The target was a carrier domain-containing protein from Pseudomonadota, with the sequence: MNENTVGTHTIDEIILIISEVLQLSDRVRQRMTAETQLLGAVPEFDSMAVVSVITALEEHYGFVIDDDEVEASTFETVGSLVDFVNGKLL

The starting design was an 83-residue minibinder: SNRGLLEVLLLLYIIAVERMEEAGEPPKITVEEVESLIEAAAERLDKAKFKDKKERRRAIEAIVEYVNRLIFNGDADEDDDDQ

Computed backbone of the complex, before any changes:
Amino acid sequence: MNENTVGTHTIDEIILIISEVLQLSDRVRQRMTAETQLLGAVPEFDSMAVVSVITALEEHYGFVIDDDEVEASTFETVGSLVDFVNGKLL
Amino acid sequence: SNRGLLEVLLLLYIIAVERMEEAGEPPKITVEEVESLIEAAAERLDKAKFKDKKERRRAIEAIVEYVNRLIFNGDADEDDDDQ
């Protein structure tokens, strides 16, 4: 009961977080999938966005992300970010 | 370490500079200058004493804002009192 459900609901939550931080339109948000590329592919996903997304994830899920826990592959796709978050939630 | 948030930020800045050059809107600083700034920032962050990770994250946000301004405005090499 107290632990969040891991899996498909996490991807929807992360898509919403990304969309809010980047101020993406509903049309763009609705097209996002686990295969959607982020780092290097979405112009809005810049250096400021990465820091903001990390902060939003920490606030939403209640965990702490150390700066050394992330790398370029973490932000490669929506799916890779979901996998990272799932790892934090165990 | 060769990993971490600062490496992600550096990669993103390099991409941004390259996109500006391709778009015909050259940035005010070079990729080499961005690399130097990030390396200097990393050293300062490693030496700094932060009360918690939130304070460290705020310092990183300030660095990001500063580098963004340099890319678009190209602050002068000397101290400039005029903005």

Everything said here about structures and binding comes from computation, not measurement.

The binder docked through helices 1 and 3. On helix 1, Leu5, Val8, Leu9 and Leu12 covered a largely nonpolar target surface that included Leu39, Val50, Val51, Ile54 and Val70. On helix 3, Val64 and Glu65 lay against the target's Met48, while Lys53, Arg56 and Arg57 faced an acidic patch formed by the target's Glu58, Asp66 and Asp67. All substitutions below were in the binder.

## Mutant 1

Gly4→Gln, Leu9→Met and Arg57→Glu together ranked far worse than the starting design, with no reliable docking mode. Gly4 had only grazed the target, but Leu9 had rested on its Ser47, Val50 and Val51, and Arg57 had formed salt bridges with its Glu58 and Asp67. Charge repulsion from Glu57 was a plausible cause, though it was not isolated.

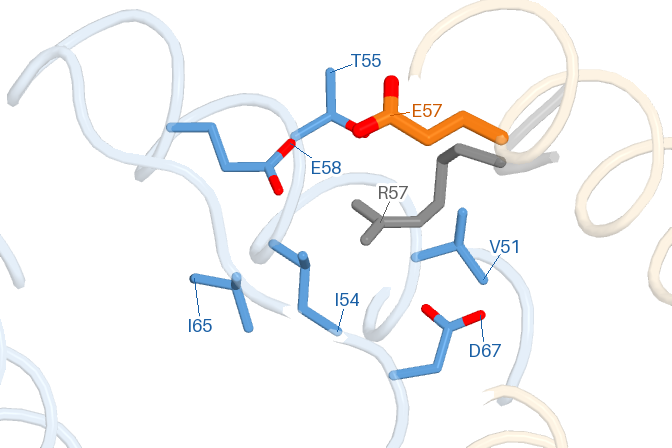
Arg57→Glu overlaid on the starting pose near target Glu58 and Asp67, with the old side chain gray, the new one orange and target residues blue. Here and below, any dashes link polar atoms that lie close in one sampled model; some don't hold up in repeat predictions, and the text doesn't count them.

## Mutant 2

Gly4→Lys with Leu11→Tyr, both on helix 1, was predicted to improve binding. Lys4 lay against the target's Asp68, where a positive charge may have helped, and Tyr11 retained leucine's contact with target Leu39. Although binder Val8 lost contact with target Phe75, the pair was carried forward.

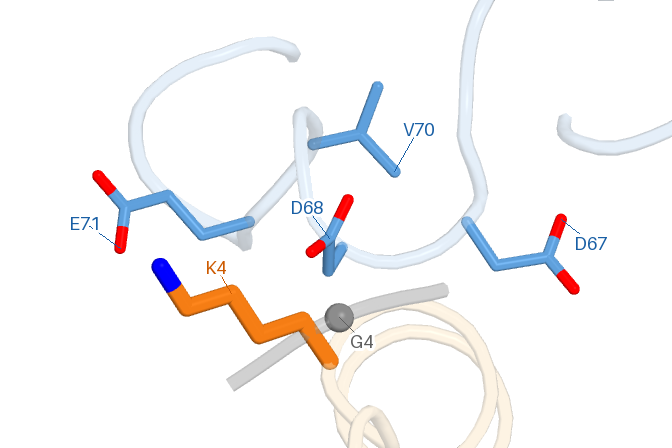
Gly4→Lys beside target Asp67, Asp68, Val70 and Glu71.

## Mutant 3

Leu12→Ser, Arg57→Trp and Glu61→Lys came out far behind the best design so far, and the prediction settled on no clear pose. Serine offered little to replace Leu12's packing on target Leu39, Asp46 and Val50, and tryptophan could not make Arg57's salt bridges. Glu61 had touched target Val51. The individual effects could not be separated.

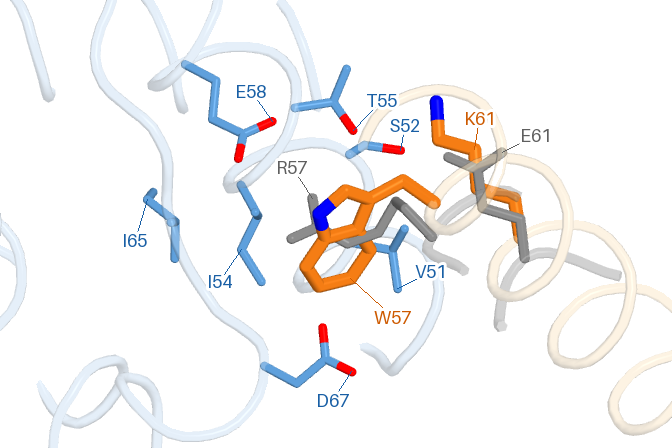
Arg57→Trp and Glu61→Lys near target Val51, Glu58 and Asp67.

## Mutant 4

Leu5→Arg and Ile15→Gln, on helix 1, were predicted to be strongly deleterious, leaving the binder's placement uncertain. Leu5 had nestled against target Ile54, Asp67 and Val70, with a backbone hydrogen bond to Asp67, whereas Ile15 only brushed target Gly40. A charge in Leu5's largely hydrophobic site seemed the likelier problem.

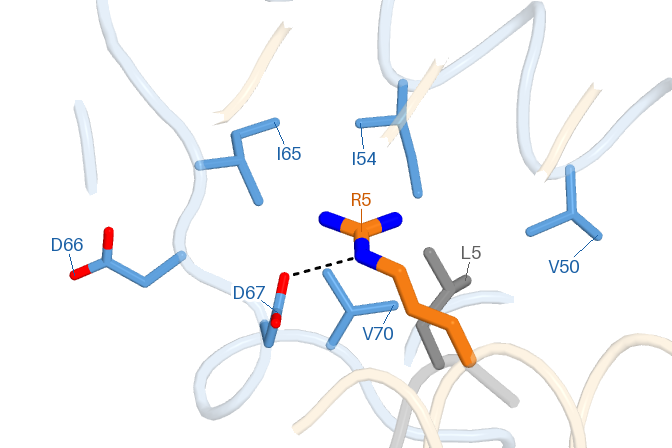
Leu5→Arg among target Val50, Ile54, Asp67 and Val70.

## Mutant 5

Lys53→His, Glu61→Arg and Asp80→Glu ranked better. On helix 3, His53 traded a salt bridge with target Asp66 for a hydrogen bond to target Glu58. The longer Arg61 kept contact with target Val51, reached Met48 and hydrogen-bonded to Ser52, which may have extended the interface usefully. Loop position 80 had no lasting contact either way. All three substitutions were retained.

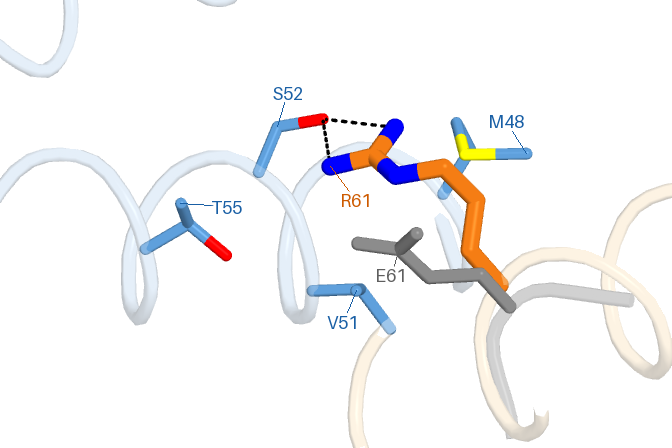
Glu61→Arg beside target Met48, Val51 and Ser52.

## Mutant 6

His53→Asn, Arg57→Leu and Glu65→Tyr, all on helix 3, were predicted to impair binding severely, and no dependable pose emerged. Leucine could reproduce neither Arg57's salt bridges nor its hydrogen bond to the backbone of target Ile65. Disturbing the contacts of His53 with target Glu58, or Glu65 with target Met48, may also have mattered.

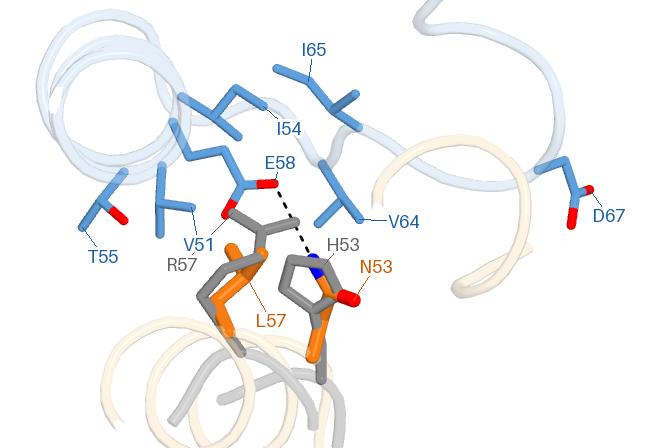
Arg57→Leu and His53→Asn near target Glu58, Val64 and Asp67.

## Mutant 7

Asn2→Tyr with Arg19→Val ranked far worse. Loop position 2 remained marginal, near target Asp68. On helix 1, Arg19 had hydrogen-bonded to the backbone of target Gly40, while the short, nonpolar valine made no stable contact. Losing this link was the most evident explanation, though an effect of the tyrosine was not excluded.

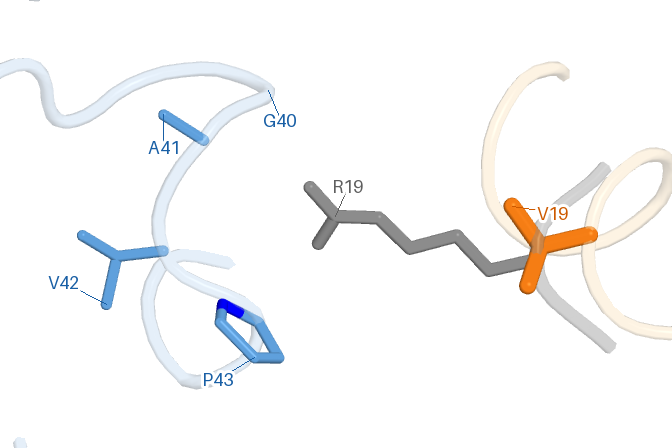
Arg19→Val by the target loop from Gly40 to Pro43.

## Mutant 8

Tyr11→His and His53→Arg came out far behind in the prediction. His11 still touched target Leu39, and Arg53 stayed on target Val64 while forming a salt bridge with target Glu58. These seemingly reasonable contacts did not explain the drop.

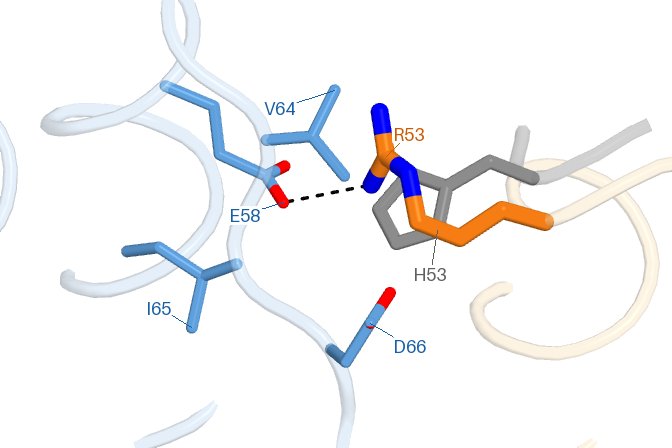
His53→Arg near target Glu58, Val64 and Asp66.

## Mutant 9

Lys4→Pro was predicted to be deleterious. Proline touched target Glu71 as well as Asp68, and binder Val8 gained target Ala72 but lost Val50. Removing a positive charge near acidic residues, or constraining the start of helix 1, could have been responsible.

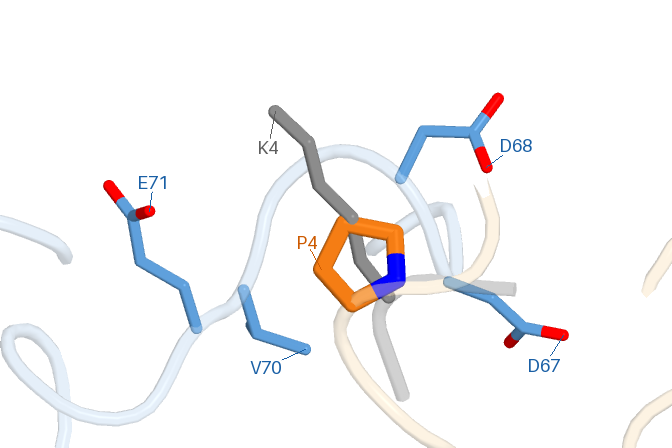
Lys4→Pro beside target Asp68 and Glu71.

## Mutant 10

Lys4→Gln, Arg57→Gln and Ile60→Val ranked far worse, without a trustworthy pose. The glutamines removed positive charges facing target Asp68, Glu58 and Asp67, while Ile60, on helix 3, had only skimmed target Val51 and Asp67. The result suggested that polarity could not replace charge at position 57, although that substitution was not tested alone.

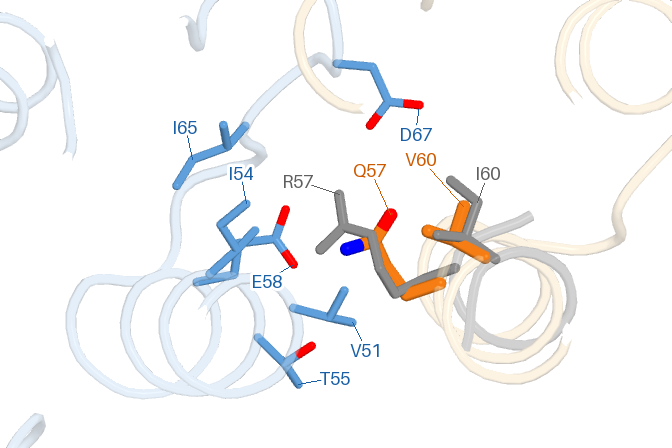
Arg57→Gln and Ile60→Val near target Val51, Glu58 and Asp67.

## Mutant 11

Tyr13→Leu, on helix 1, was predicted to be beneficial. Both side chains rested on target Ser47, but that serine's hydrogen bond passed from the backbone of binder Leu9 to binder Asn68. The smaller leucine may have let the helices settle more comfortably around it. This mutant became the best design so far.

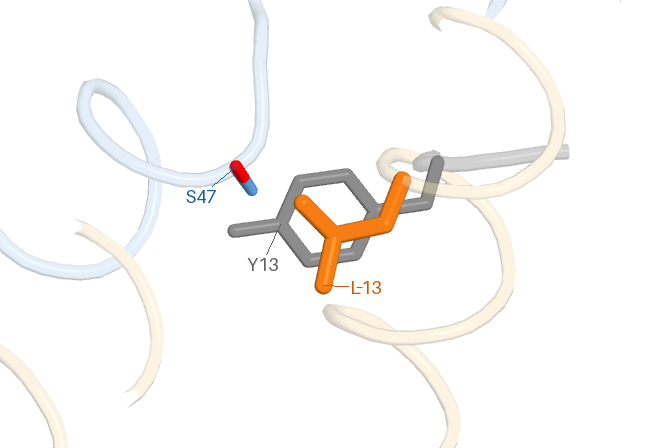
Tyr13→Leu beside target Ser47.

## Mutant 12

Ser36→Arg with Val64→Ala ranked worse. Position 36, on helix 2, made no persistent contact before or after. Alanine scarcely reached target Ser47 and Met48, which valine had packed against, and binder Asn68 lost its hydrogen bond to Ser47. Looser packing along helix 3 was the probable cause.

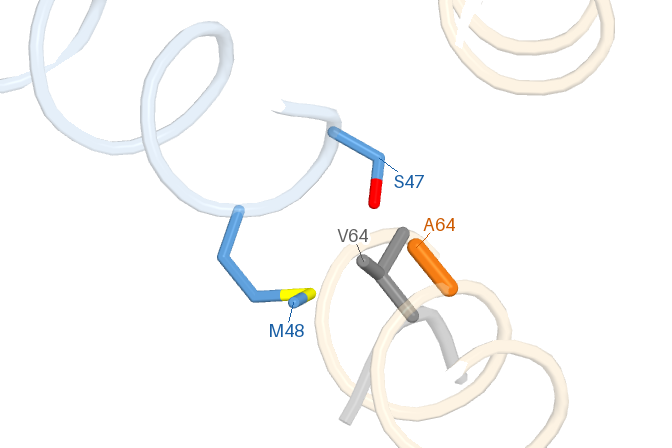
Val64→Ala opposite target Ser47 and Met48.

## Mutant 13

Lys4→Asn and Leu9→Glu were predicted to impair binding. Asn4 added hydrogen bonds to the backbone of target Asp68 and Val70 but lacked lysine's charge. Glu9 lost contact with target Val51 and placed a carboxylate against the nonpolar Val50, which may have outweighed the new bonds.

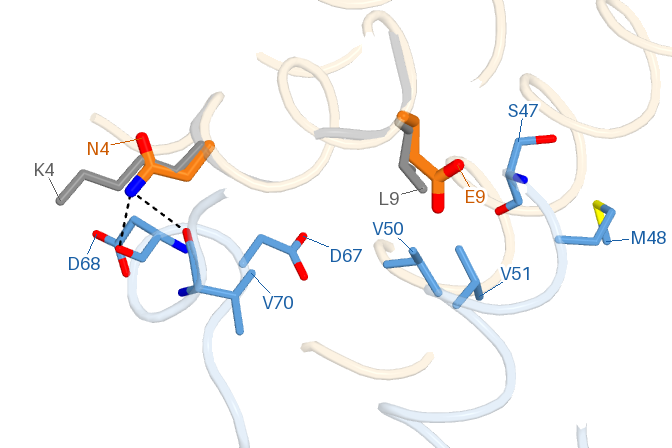
Leu9→Glu and Lys4→Asn near target Val50, Val51 and Asp68.

## Mutant 14

Leu12→Pro with Glu22→Ala, both on helix 1, came out far behind in the prediction. Proline kept contact with target Leu39, Asp46 and Ser47 but no longer reached Val50, and binder His53 disengaged from target Glu58. Position 22 had no regular partner in either form, pointing to the proline.

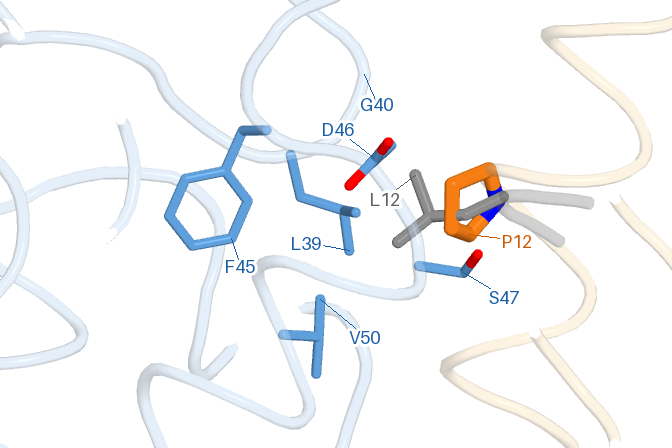
Leu12→Pro near target Leu39, Asp46, Ser47 and Val50.

## Mutant 15

Leu12→Pro alone ranked far worse, showing that this substitution was sufficient for a large drop. Contact with target Val50 was again lost, despite gains elsewhere for binder Ser1 and Val8. Proline lacks a backbone amide hydrogen, so it probably strained helix 1 as well as filling the site poorly.

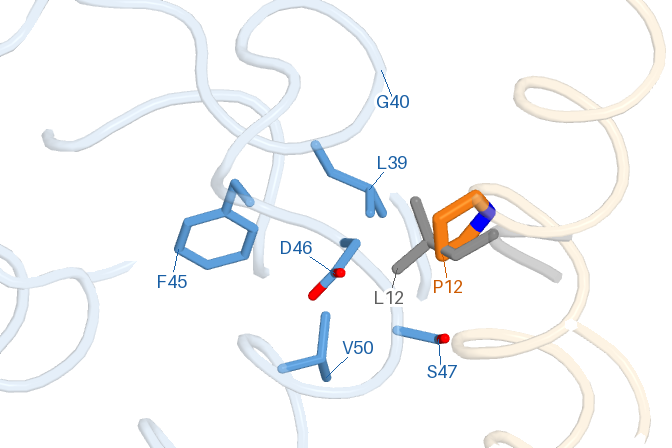
Leu12→Pro facing target Leu39 and Val50.

## Mutant 16

Tyr11→Ile and Ala16→Arg, on helix 1, were together predicted to be neutral. Ile11 only grazed target Leu39, where tyrosine had packed, while Arg16 formed a salt bridge with target Asp46, which alanine had not reached. A loss and a gain may have cancelled, and the pair was not adopted.

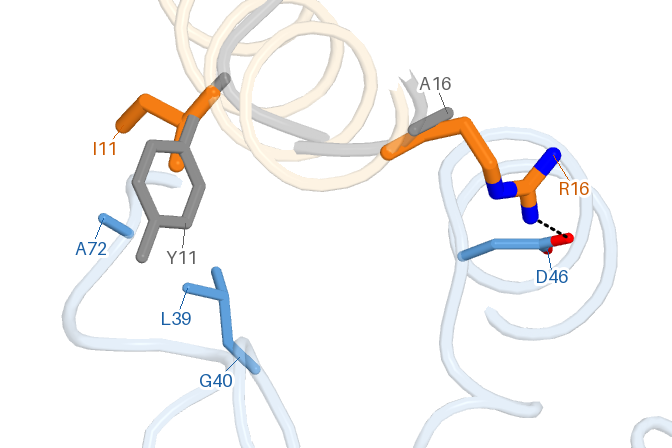
Tyr11→Ile and Ala16→Arg near target Leu39 and Asp46.

## Mutant 17

Asp52→Ser ranked about level with the best design so far and was not kept. Neither side chain at this loop position engaged the target consistently. Neighbouring binder His53 lost its packing against target Glu58, apparently at little cost.

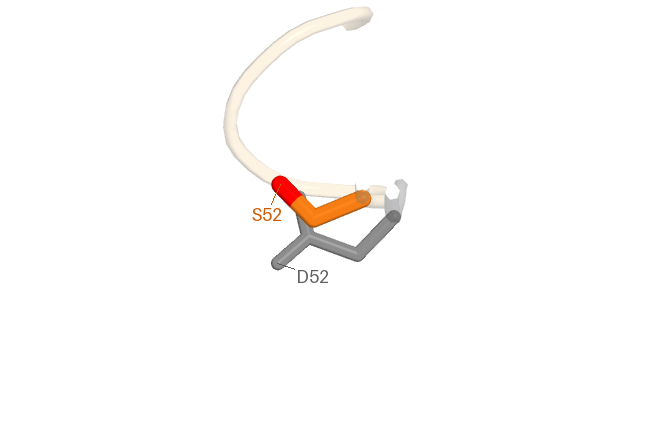
Asp52→Ser, with no target residue close enough to be drawn.

## Mutant 18

Ile15→Gln left predicted binding essentially unchanged and was not retained. Both residues merely brushed target Gly40 at the interface rim. This tolerance, although seen in a later background, supported Leu5→Arg as the damaging substitution in mutant 4.

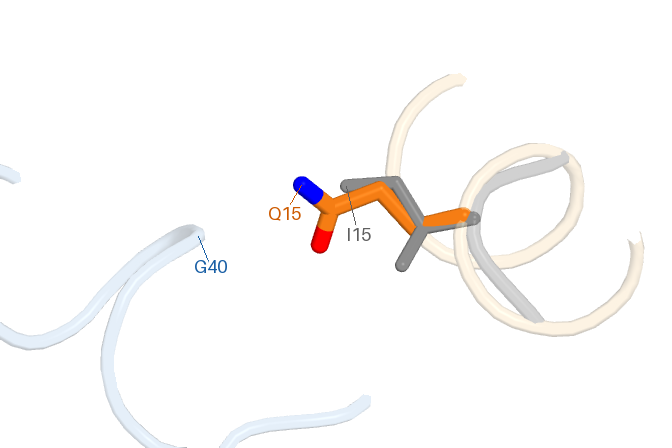
Ile15→Gln beside target Gly40.

## Mutant 19

Asn2→Ala, Leu12→Pro and Val64→Ala were predicted to be strongly deleterious. Pro12 touched only target Leu39, and neither alanine held a contact. Binder Leu5 also lost target Ile54, Val70 and its backbone hydrogen bond to Asp67, suggesting that helix 1 had shifted.

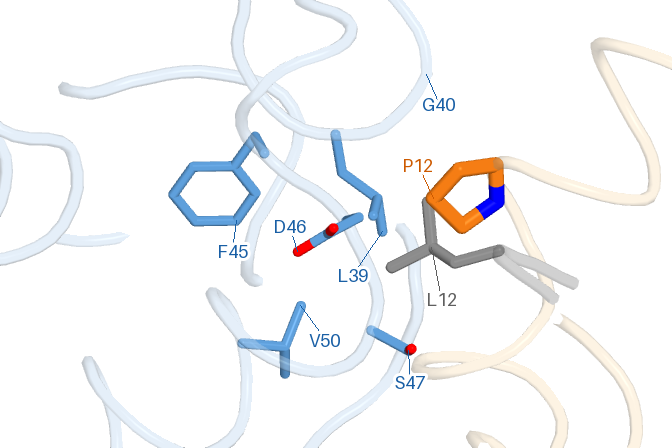
Leu12→Pro near target Leu39, Asp46 and Val50.

## What the predictions favor

The best design overall was mutant 11, which carried Gly4→Lys, Leu11→Tyr, Tyr13→Leu, Lys53→His, Glu61→Arg and Asp80→Glu. It ranked far better than the start and had a confidently predicted interface.

Its sequence was: SNRKLLEVLLYLLIIAVERMEEAGEPPKITVEEVESLIEAAAERLDKAKFKDHKERRRAIRAIVEYVNRLIFNGDADEDEDDQ

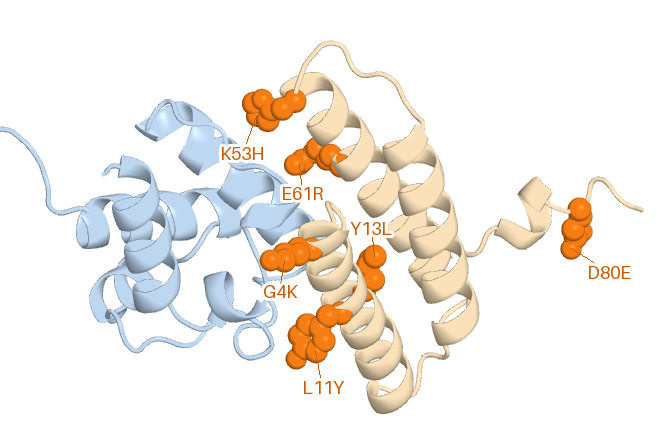
The final complex, with the target pale blue, the binder pale orange and side chains that differ from the start as orange spheres.

Against this target, the predictions favored an intact helix 1 with leucines at 5, 9 and 12 covering the target's Leu39, Val50, Val51, Ile54 and Val70. Around target Ser47 and Met48, they favored leucine over tyrosine at binder position 13, and valine over alanine at 64.

The target's acidic edge appeared to call for positive charge, above all Arg57 facing Glu58 and Asp67, supported by Arg56 and Lys4. Every mutant that replaced Arg57 lost its pose, though each carried other substitutions. Binder Tyr11, Arg19, His53 and Arg61 completed the preferred rim, also on evidence from combined changes, while positions 15 and 52 tolerated the substitutions tried.

The predictions argued against proline at 4 or 12, charged residues at 5 or 9, and shortened side chains at the packing positions. An added salt bridge or hydrogen bond did not by itself ensure better predicted binding.